# Mutating a minibinder against a GNAT family N-acetyltransferase

The target is a GNAT family N-acetyltransferase from Cytophagales, or possibly one domain of it. Its binding site spans helices, strands and loops, mixing acidic side chains with arginines and aromatic rings.

Target sequence: MSPFSYTCYMIRPYHPDDLEPLCLVFRQNTPLYFADHEETDLIDYLNRRENPQFVYVDKGRVLGTAGYYIRANETWGGLAWVFVAPDCQQQGVGRQLVAHCLAEIRRYPAMARIDVRTSQHADVFFAKFGFVQVDFKPDFWAPGIHLCHMELPAERIAGH

Starting binder, 63 residues: MKKLNEELGIEIDEDGNIEWDNLKGRNVYFFKSKEEFKEFLKEKGSRYFSEEDIEELFKELDK

This is the structural model for those sequences.
């Protein structure tokens, strides 16, 4: 029937069984992308299960995660907890996860502001989606890990 | 009131829904009731807030 190979990966909602695998992936992203102490914040965030979080799974392995939140006024949302196993960063895992989250945020008809609080090591990645830096704070997350606060320009939120 | 919104990143609506933007981190939290937020504060509040701020929050939540 089809000459195309099938992809064995999927993006699906976070499930509590993913907590331990994600903590292992998170630690692989420290200390370069995240400070070690942020693991407690990640666990608290995931245990609340109030905000949508997704995992990228390939052949039974959790390779990465991304999530988002929508402010109560539904005019402002943001990406949260985007990270990928370092050995998979050249495979489009993060791109697909972020694209999934952005597609869901854009379904809010009054959405006017989308942001991400990241580090100076991931700013180039988010720039590929059109995010631009709007604030920078040295050593904000930890010594040597700076806040790079980025937003999508308004024309990139409403217009594809 | 001002301190909650401007310094702590906490908004409480007339129905008791709470939005907390953790200004020192990456998280935005939502609580469906004051009781849910109180429980979070009792368990984990000292990680994020001073003792004085927690006392002030409980006073505001008990209104």
């Amino acid at each position: 029937m089809s000459p195309f190979s099938y992809t064995c990966y999927m993006i699906r909602p976070y499930h509590p069984d993913d907590l331990e695998p994600l903590c292992l992936v998170f630690r692989q992203n420290t200390p370069l992308y995240f400070a070690d102490h942020e693991e407690t914040d990640l666990i608290d965030y995931l245990n609340r299960r109030e905000n949508p979080q997704f995992v990228y799974v390939d052949k039974g392995r959790v390779l990465g995660t991304a999530g988002y939140y929508i402010r109560a006024n539904e005019t402002w949302g943001g990406l949260a907890w985007v990270f990928v196993a370092p050995d998979c960063q050249q495979q489009g895992v993060g791109r697909q996860l972020v694209a999934h989250c952005l597609a869901e945020i854009r379904r809010y008809p009054a959405m006017a502001r989308i942001d991400v609080r990241t580090s100076q090591h991931a700013d180039v990645f988010f720039a590929k989606f059109g995010f631009v830096q709007v604030d920078f704070k040295p050593d904000f997350w930890a010594p040597g890990i700076h806040l790079c606060h980025m937003e999508l320009p308004a024309e990139r939120i409403a217009g594809h | 009131m001002k301190k909650l919104n401007e310094e702590l990143g906490i908004e409480i609506d007339e129905d008791g829904n709470i939005e907390w933007d953790n200004l020192k981190g990456r998280n935005v939290y939502f609580f469906k009731s004051k009781e849910e937020f109180k429980e979070f504060l009792k368990e984990k509040g000292s990680r994020y807030f001073s003792e004085e701020d927690i006392e002030e929050l409980f006073k505001e939540l008990d209104k």

All structures and outcomes here come from computation, and none has been checked by experiment. Each design is made from the template, meaning the best design so far.

## Glutamine in place of Lys24, serine in place of Val28

Which is predicted to bind more tightly, this design or the template? The template, by far.

The binder's Val28 lies in a strand against target Tyr69 and Arg71, while its loop residue Lys24 only grazes the target. The mutant cannot be placed reliably. Small, polar serine may forfeit the valine's packing, though the two mutations are not separated.

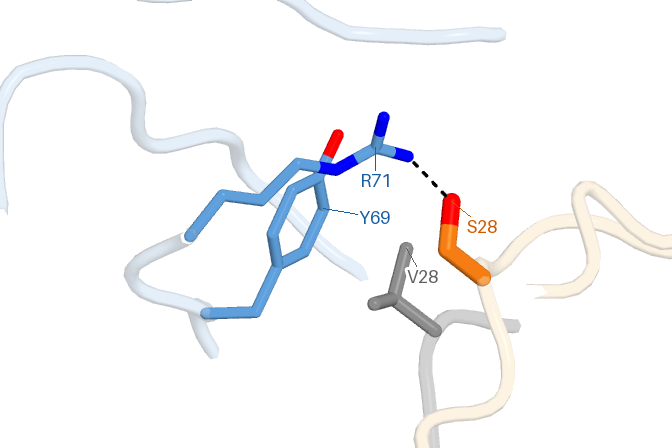
Serine (orange) in place of Val28 (gray), with target Tyr69 and Arg71 (blue). Only one of the repeated predictions is pictured each time, with dashes for its possible hydrogen bonds; only those that persist from model to model count as bonds in the text.

## Glutamate in place of Asn27, aspartate in place of Arg47

Should we expect this design to bind worse than the template? Yes, much worse.

In the template, loop residue Asn27 hydrogen-bonds to target Trp81 and the Asp41 backbone, and helix residue Arg47 forms a salt bridge with target Asp44. No dependable complex emerges for the mutant, plausibly because both mutations bring negative charge toward an acidic helix.

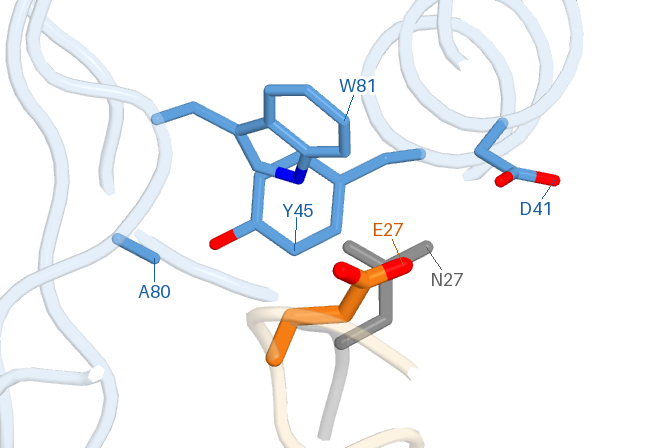
Glutamate in place of Asn27, with target Asp41, Tyr45 and Trp81.

## Arginine in place of both Lys24 and Lys44

For predicted binding, is this an improvement or a regression? An improvement, and it becomes the template.

Unlike the lysine, Arg24 rests against target Phe140 and hydrogen-bonds to its backbone. In the binder's helix, Arg44 keeps the salt bridge to target Asp44. The new loop contact may explain the gain, but neighboring contacts also rearrange, and neither mutation is tried alone.

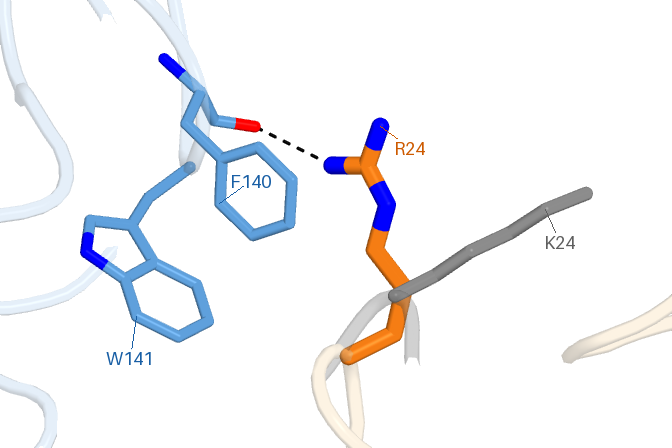
Arginine in place of Lys24, with target Phe140 and Trp141.

## Glutamate in place of Asp21, threonine in place of Val28, lysine in place of Phe30

Does this design or the template bind more tightly in the model? The template, by a wide margin.

Glu21 preserves the salt bridges to target Arg71 and Arg117. However, Thr28 loses the packing against target Tyr69, Lys30 loses the backbone hydrogen bonds to target Arg48 and Glu50, and the binder shifts. This suggests that polar side chains suit these two strand positions poorly.

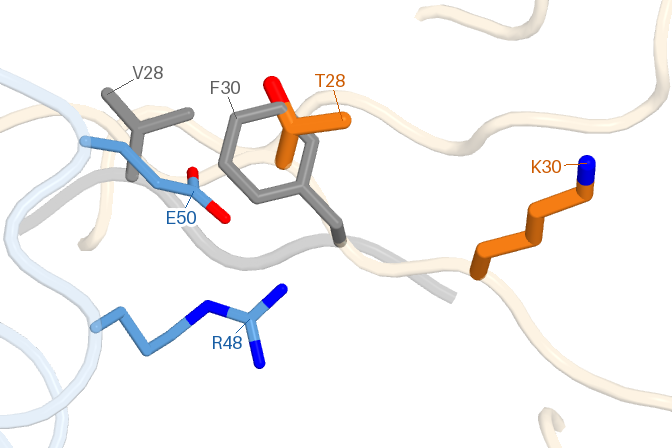
Lysine in place of Phe30 and threonine in place of Val28, with target Arg48 and Glu50 and the old binder overlaid on the new pose.

## Glutamine in place of Arg24, tryptophan in place of Arg26, lysine in place of Phe30

Is weaker binding expected here? Yes, far weaker than the template's.

The binder's loop residue Arg26 sits against target Phe34, Trp81 and Trp141 and pairs with Glu38, a salt bridge tryptophan cannot make. Arg24 and Phe30 also contact the target, and with no credible placement for the mutant, the blame cannot be divided.

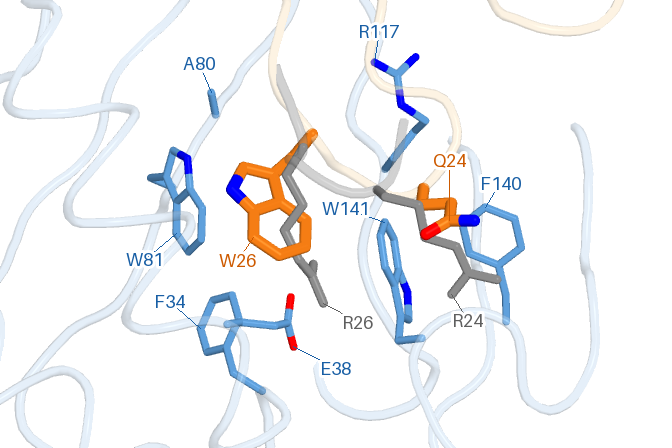
Tryptophan in place of Arg26 and glutamine in place of Arg24, with target Phe34, Glu38, Trp81, Phe140 and Trp141.

## Isoleucine in place of Glu19, tyrosine in place of Phe30

Does modelled binding advance or fall back? It falls back sharply.

The binder's strand residue Glu19 forms a salt bridge with target Arg71 and a hydrogen bond to the Ala72 backbone. Isoleucine's side chain can do neither, whereas tyrosine retains an aromatic ring. Losing Glu19 thus seems the likelier cause, although the mutant's position on the target is unresolved.

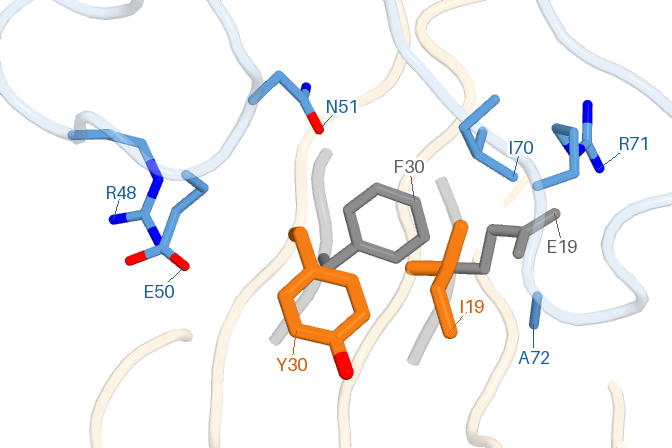
Tyrosine in place of Phe30 and isoleucine in place of Glu19, with target Glu50, Arg71 and Ala72.

## Isoleucine in place of Val28, phenylalanine in place of Tyr29, aspartate in place of Glu36

Between this design and the template, which has the tighter predicted binding? This design, so all three mutations carry forward.

The larger Ile28 reaches target Arg71 as well as Tyr69, and neighboring Phe29 lies against target Asp44 as well as Arg48. In the helix, Asp36 gains a salt bridge to target Arg48, despite the like charge of target Glu50 nearby. Fuller packing and the new charge pair may both contribute.

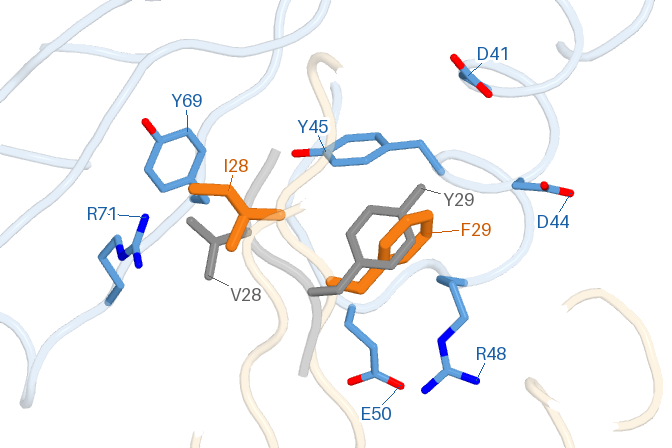
Isoleucine in place of Val28 and phenylalanine in place of Tyr29, with target Asp44, Arg48, Tyr69 and Arg71.

## Proline in place of Leu23

Should this design bind worse than the template? No, it is predicted to bind better, and it becomes the template.

Both residues merely brush target Phe140, so contacts do not explain the gain. Proline restricts the backbone and might steady the binder's loop.

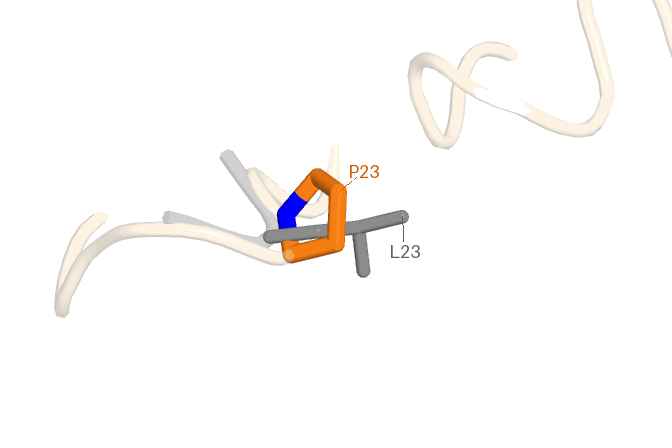
Proline in place of Leu23, with no target residue near enough to draw.

## Tyrosine in place of Phe30

Is this a gain or a loss in computed binding? Neither; it performs on par, and the template stays.

Tyr30 keeps the backbone hydrogen bond to target Arg48 and the contact with Asn51. It trades packing against target Tyr69 and Arg71 for contact with Glu50 and a hydrogen bond to the Ile70 backbone. The even result strengthens suspicion of Ile19 in the earlier pairing.

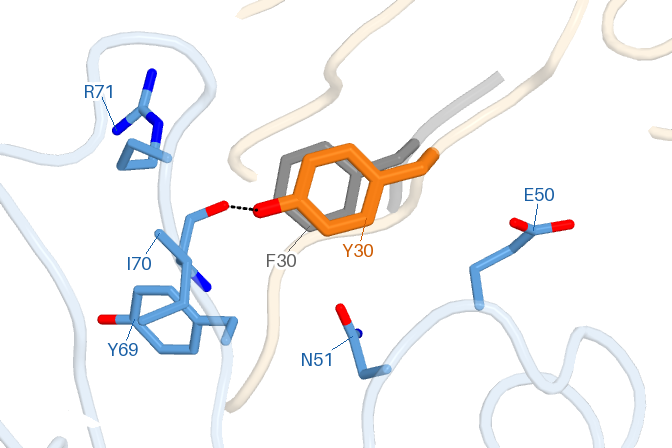
Tyrosine in place of Phe30, with target Glu50, Asn51 and Ile70.

## Proline in place of Asn27, valine in place of Ile28

Which is expected to hold the target more tightly, mutant or template? They look equivalent, and the template is retained.

Pro27 gives up the asparagine's hydrogen bonds but nestles against target Tyr45, Tyr69, Ala80 and Trp81. Val28 keeps the isoleucine's partners. Nonpolar packing may compensate for the lost bonds.

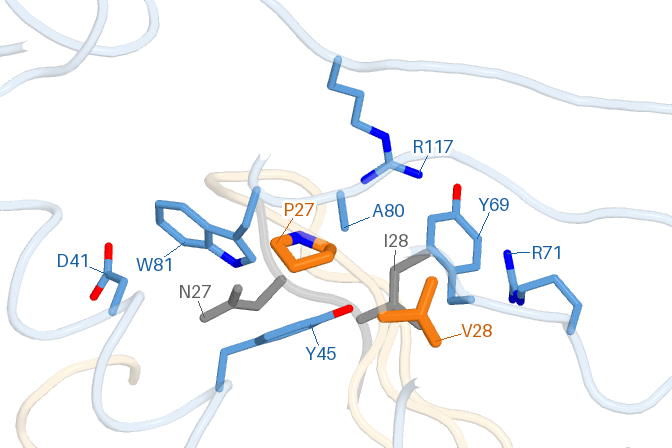
Valine in place of Ile28 and proline in place of Asn27, with target Tyr45, Tyr69, Arg71 and Trp81.

## Isoleucine in place of Glu19, valine in place of Phe29

Does the model expect poorer binding than the template's? Yes, far poorer.

Ile19 loses the glutamate's hold on target Arg71 and Ala72. Where Phe29 spreads across target Asp44, Tyr45 and Arg48, the smaller valine scarcely reaches Arg48. Either loss could matter.

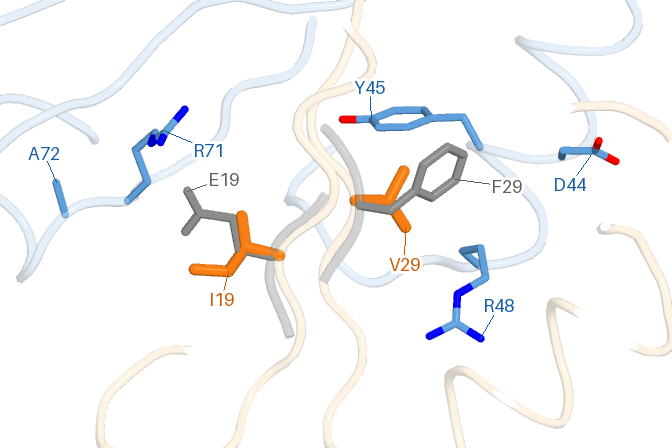
Valine in place of Phe29 and isoleucine in place of Glu19, with target Asp44, Tyr45, Arg48 and Arg71.

## Leucine in place of Glu19, histidine in place of Arg26

Does predicted binding improve or regress? It regresses greatly.

Leu19 cannot form the salt bridge to target Arg71. His26 still meets the target's aromatic cluster, but offers target Glu38 a hydrogen bond instead of a salt bridge. The binder's Phe30 also loses some packing. Lost charge pairing is a plausible cause.

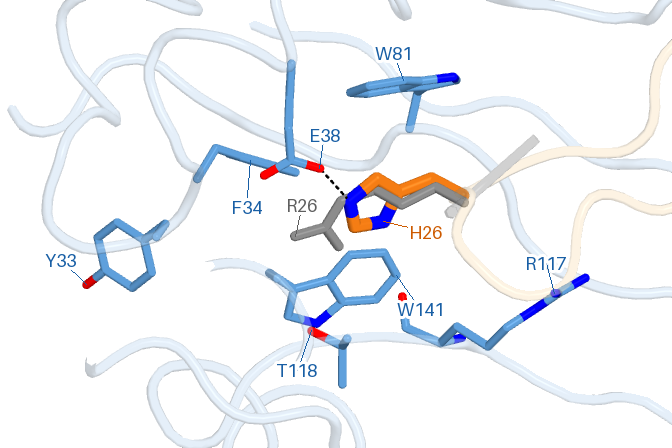
Histidine in place of Arg26, with target Phe34, Glu38, Trp81 and Trp141.

## Aspartate in place of Ile28, glycine in place of Arg47

Which has the stronger computed binding, this design or the template? The template, overwhelmingly.

The mutant finds no convincing position. Aspartate would put charge where Ile28 covers target Tyr69. Glycine removes the side chain that pairs with target Asp41 and may also loosen the binder's helix.

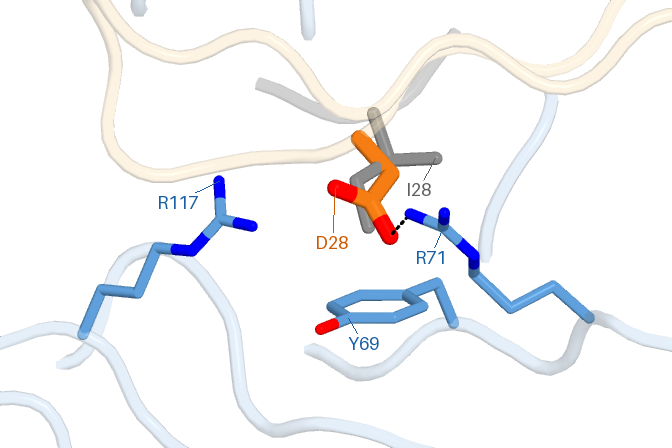
Aspartate in place of Ile28, with target Tyr69, Arg71 and Arg117.

## Serine in place of Arg26

Is this mutation expected to weaken binding? Yes, severely.

Ser26 only skims the site, losing the salt bridge to target Glu38 and the packing against Phe34, Trp81 and Trp141. This lone mutation shows that Arg26 matters, probably because it combines reach, positive charge and a flat end suited to aromatic rings.

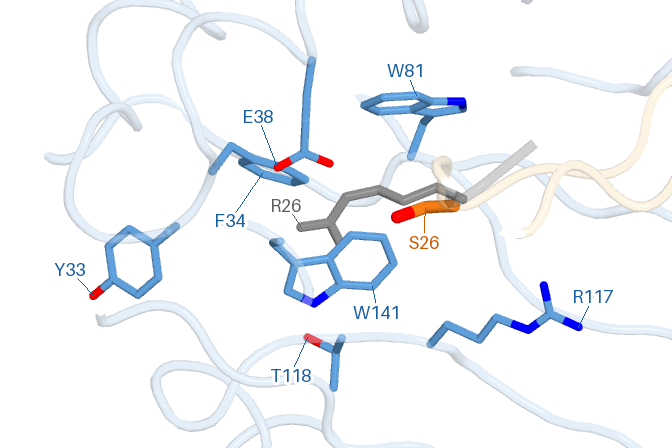
Serine in place of Arg26, with target Phe34, Glu38, Trp81 and Trp141.

## Valine in place of Glu19, glutamate in place of Asp21, asparagine in place of Phe30

Is this a step forward or back in predicted binding? A long step back.

Glu21 maintains the aspartate's salt bridges, but Val19 hardly meets target Arg71. Asn30 keeps the backbone hydrogen bond while losing the ring's packing against target Asn51, Tyr69 and Arg71. All three mutations reduce packing around that arginine, which may explain the drop.

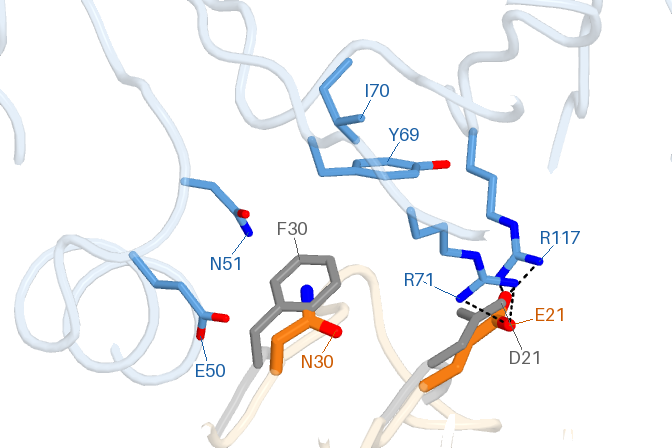
Asparagine in place of Phe30 and glutamate in place of Asp21, with target Asn51, Tyr69, Arg71 and Arg117.

## Histidine in place of Tyr48

Should this design bind worse than the template? Yes, it is predicted to, so Tyr48 stays.

His48 still hydrogen-bonds to target Asp41 and Asp44, but its helix neighbor Arg47 loses its links to target Asp41 and the His37 backbone. The cost may therefore be indirect.

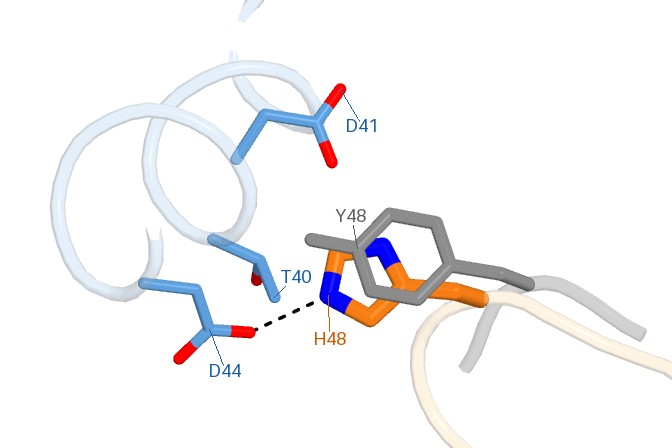
Histidine in place of Tyr48, with target Thr40, Asp41 and Asp44.

## What the target wants from a binder

The best design carries Pro23, Arg24, Ile28, Phe29, Asp36 and Arg44, and is predicted to bind far better than the starting binder.

Its sequence: MKKLNEELGIEIDEDGNIEWDNPRGRNIFFFKSKEDFKEFLKERGSRYFSEEDIEELFKELDK

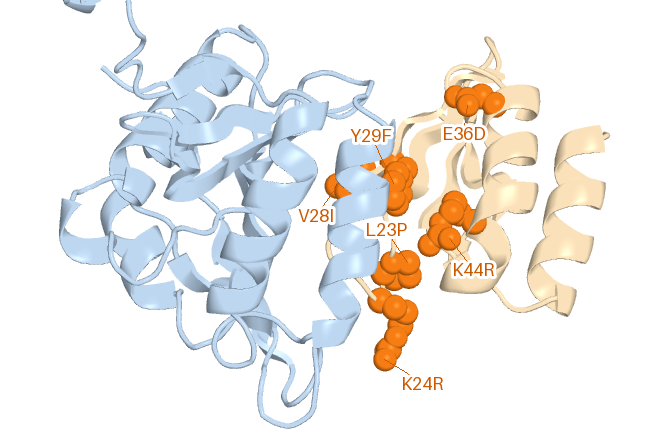
The final complex, with the target pale blue, the binder pale orange and the mutated side chains as orange spheres.

In the binder's loop, the predictions favor Arg26 against the target's aromatic cluster and Glu38, along with proline at position 23. Along the adjoining strand, they favor isoleucine or valine at 28 and aromatic rings at 29 and 30, covering the target's Arg48, Asn51 and Tyr69 region.

They also favor matched charges. The binder's acidic Glu19, Asp21 and Asp36 face target arginines, while its Arg44 and Arg47, with the hydrogen-bonding Tyr48, face the target's acidic helix.

The predictions argue directly against serine at binder position 26 and histidine at 48. With less certainty, because these mutations come only in combinations, they disfavor nonpolar residues at 19, polar ones at 28, loss of the ring at 29 or 30, and aspartate or glycine at 47.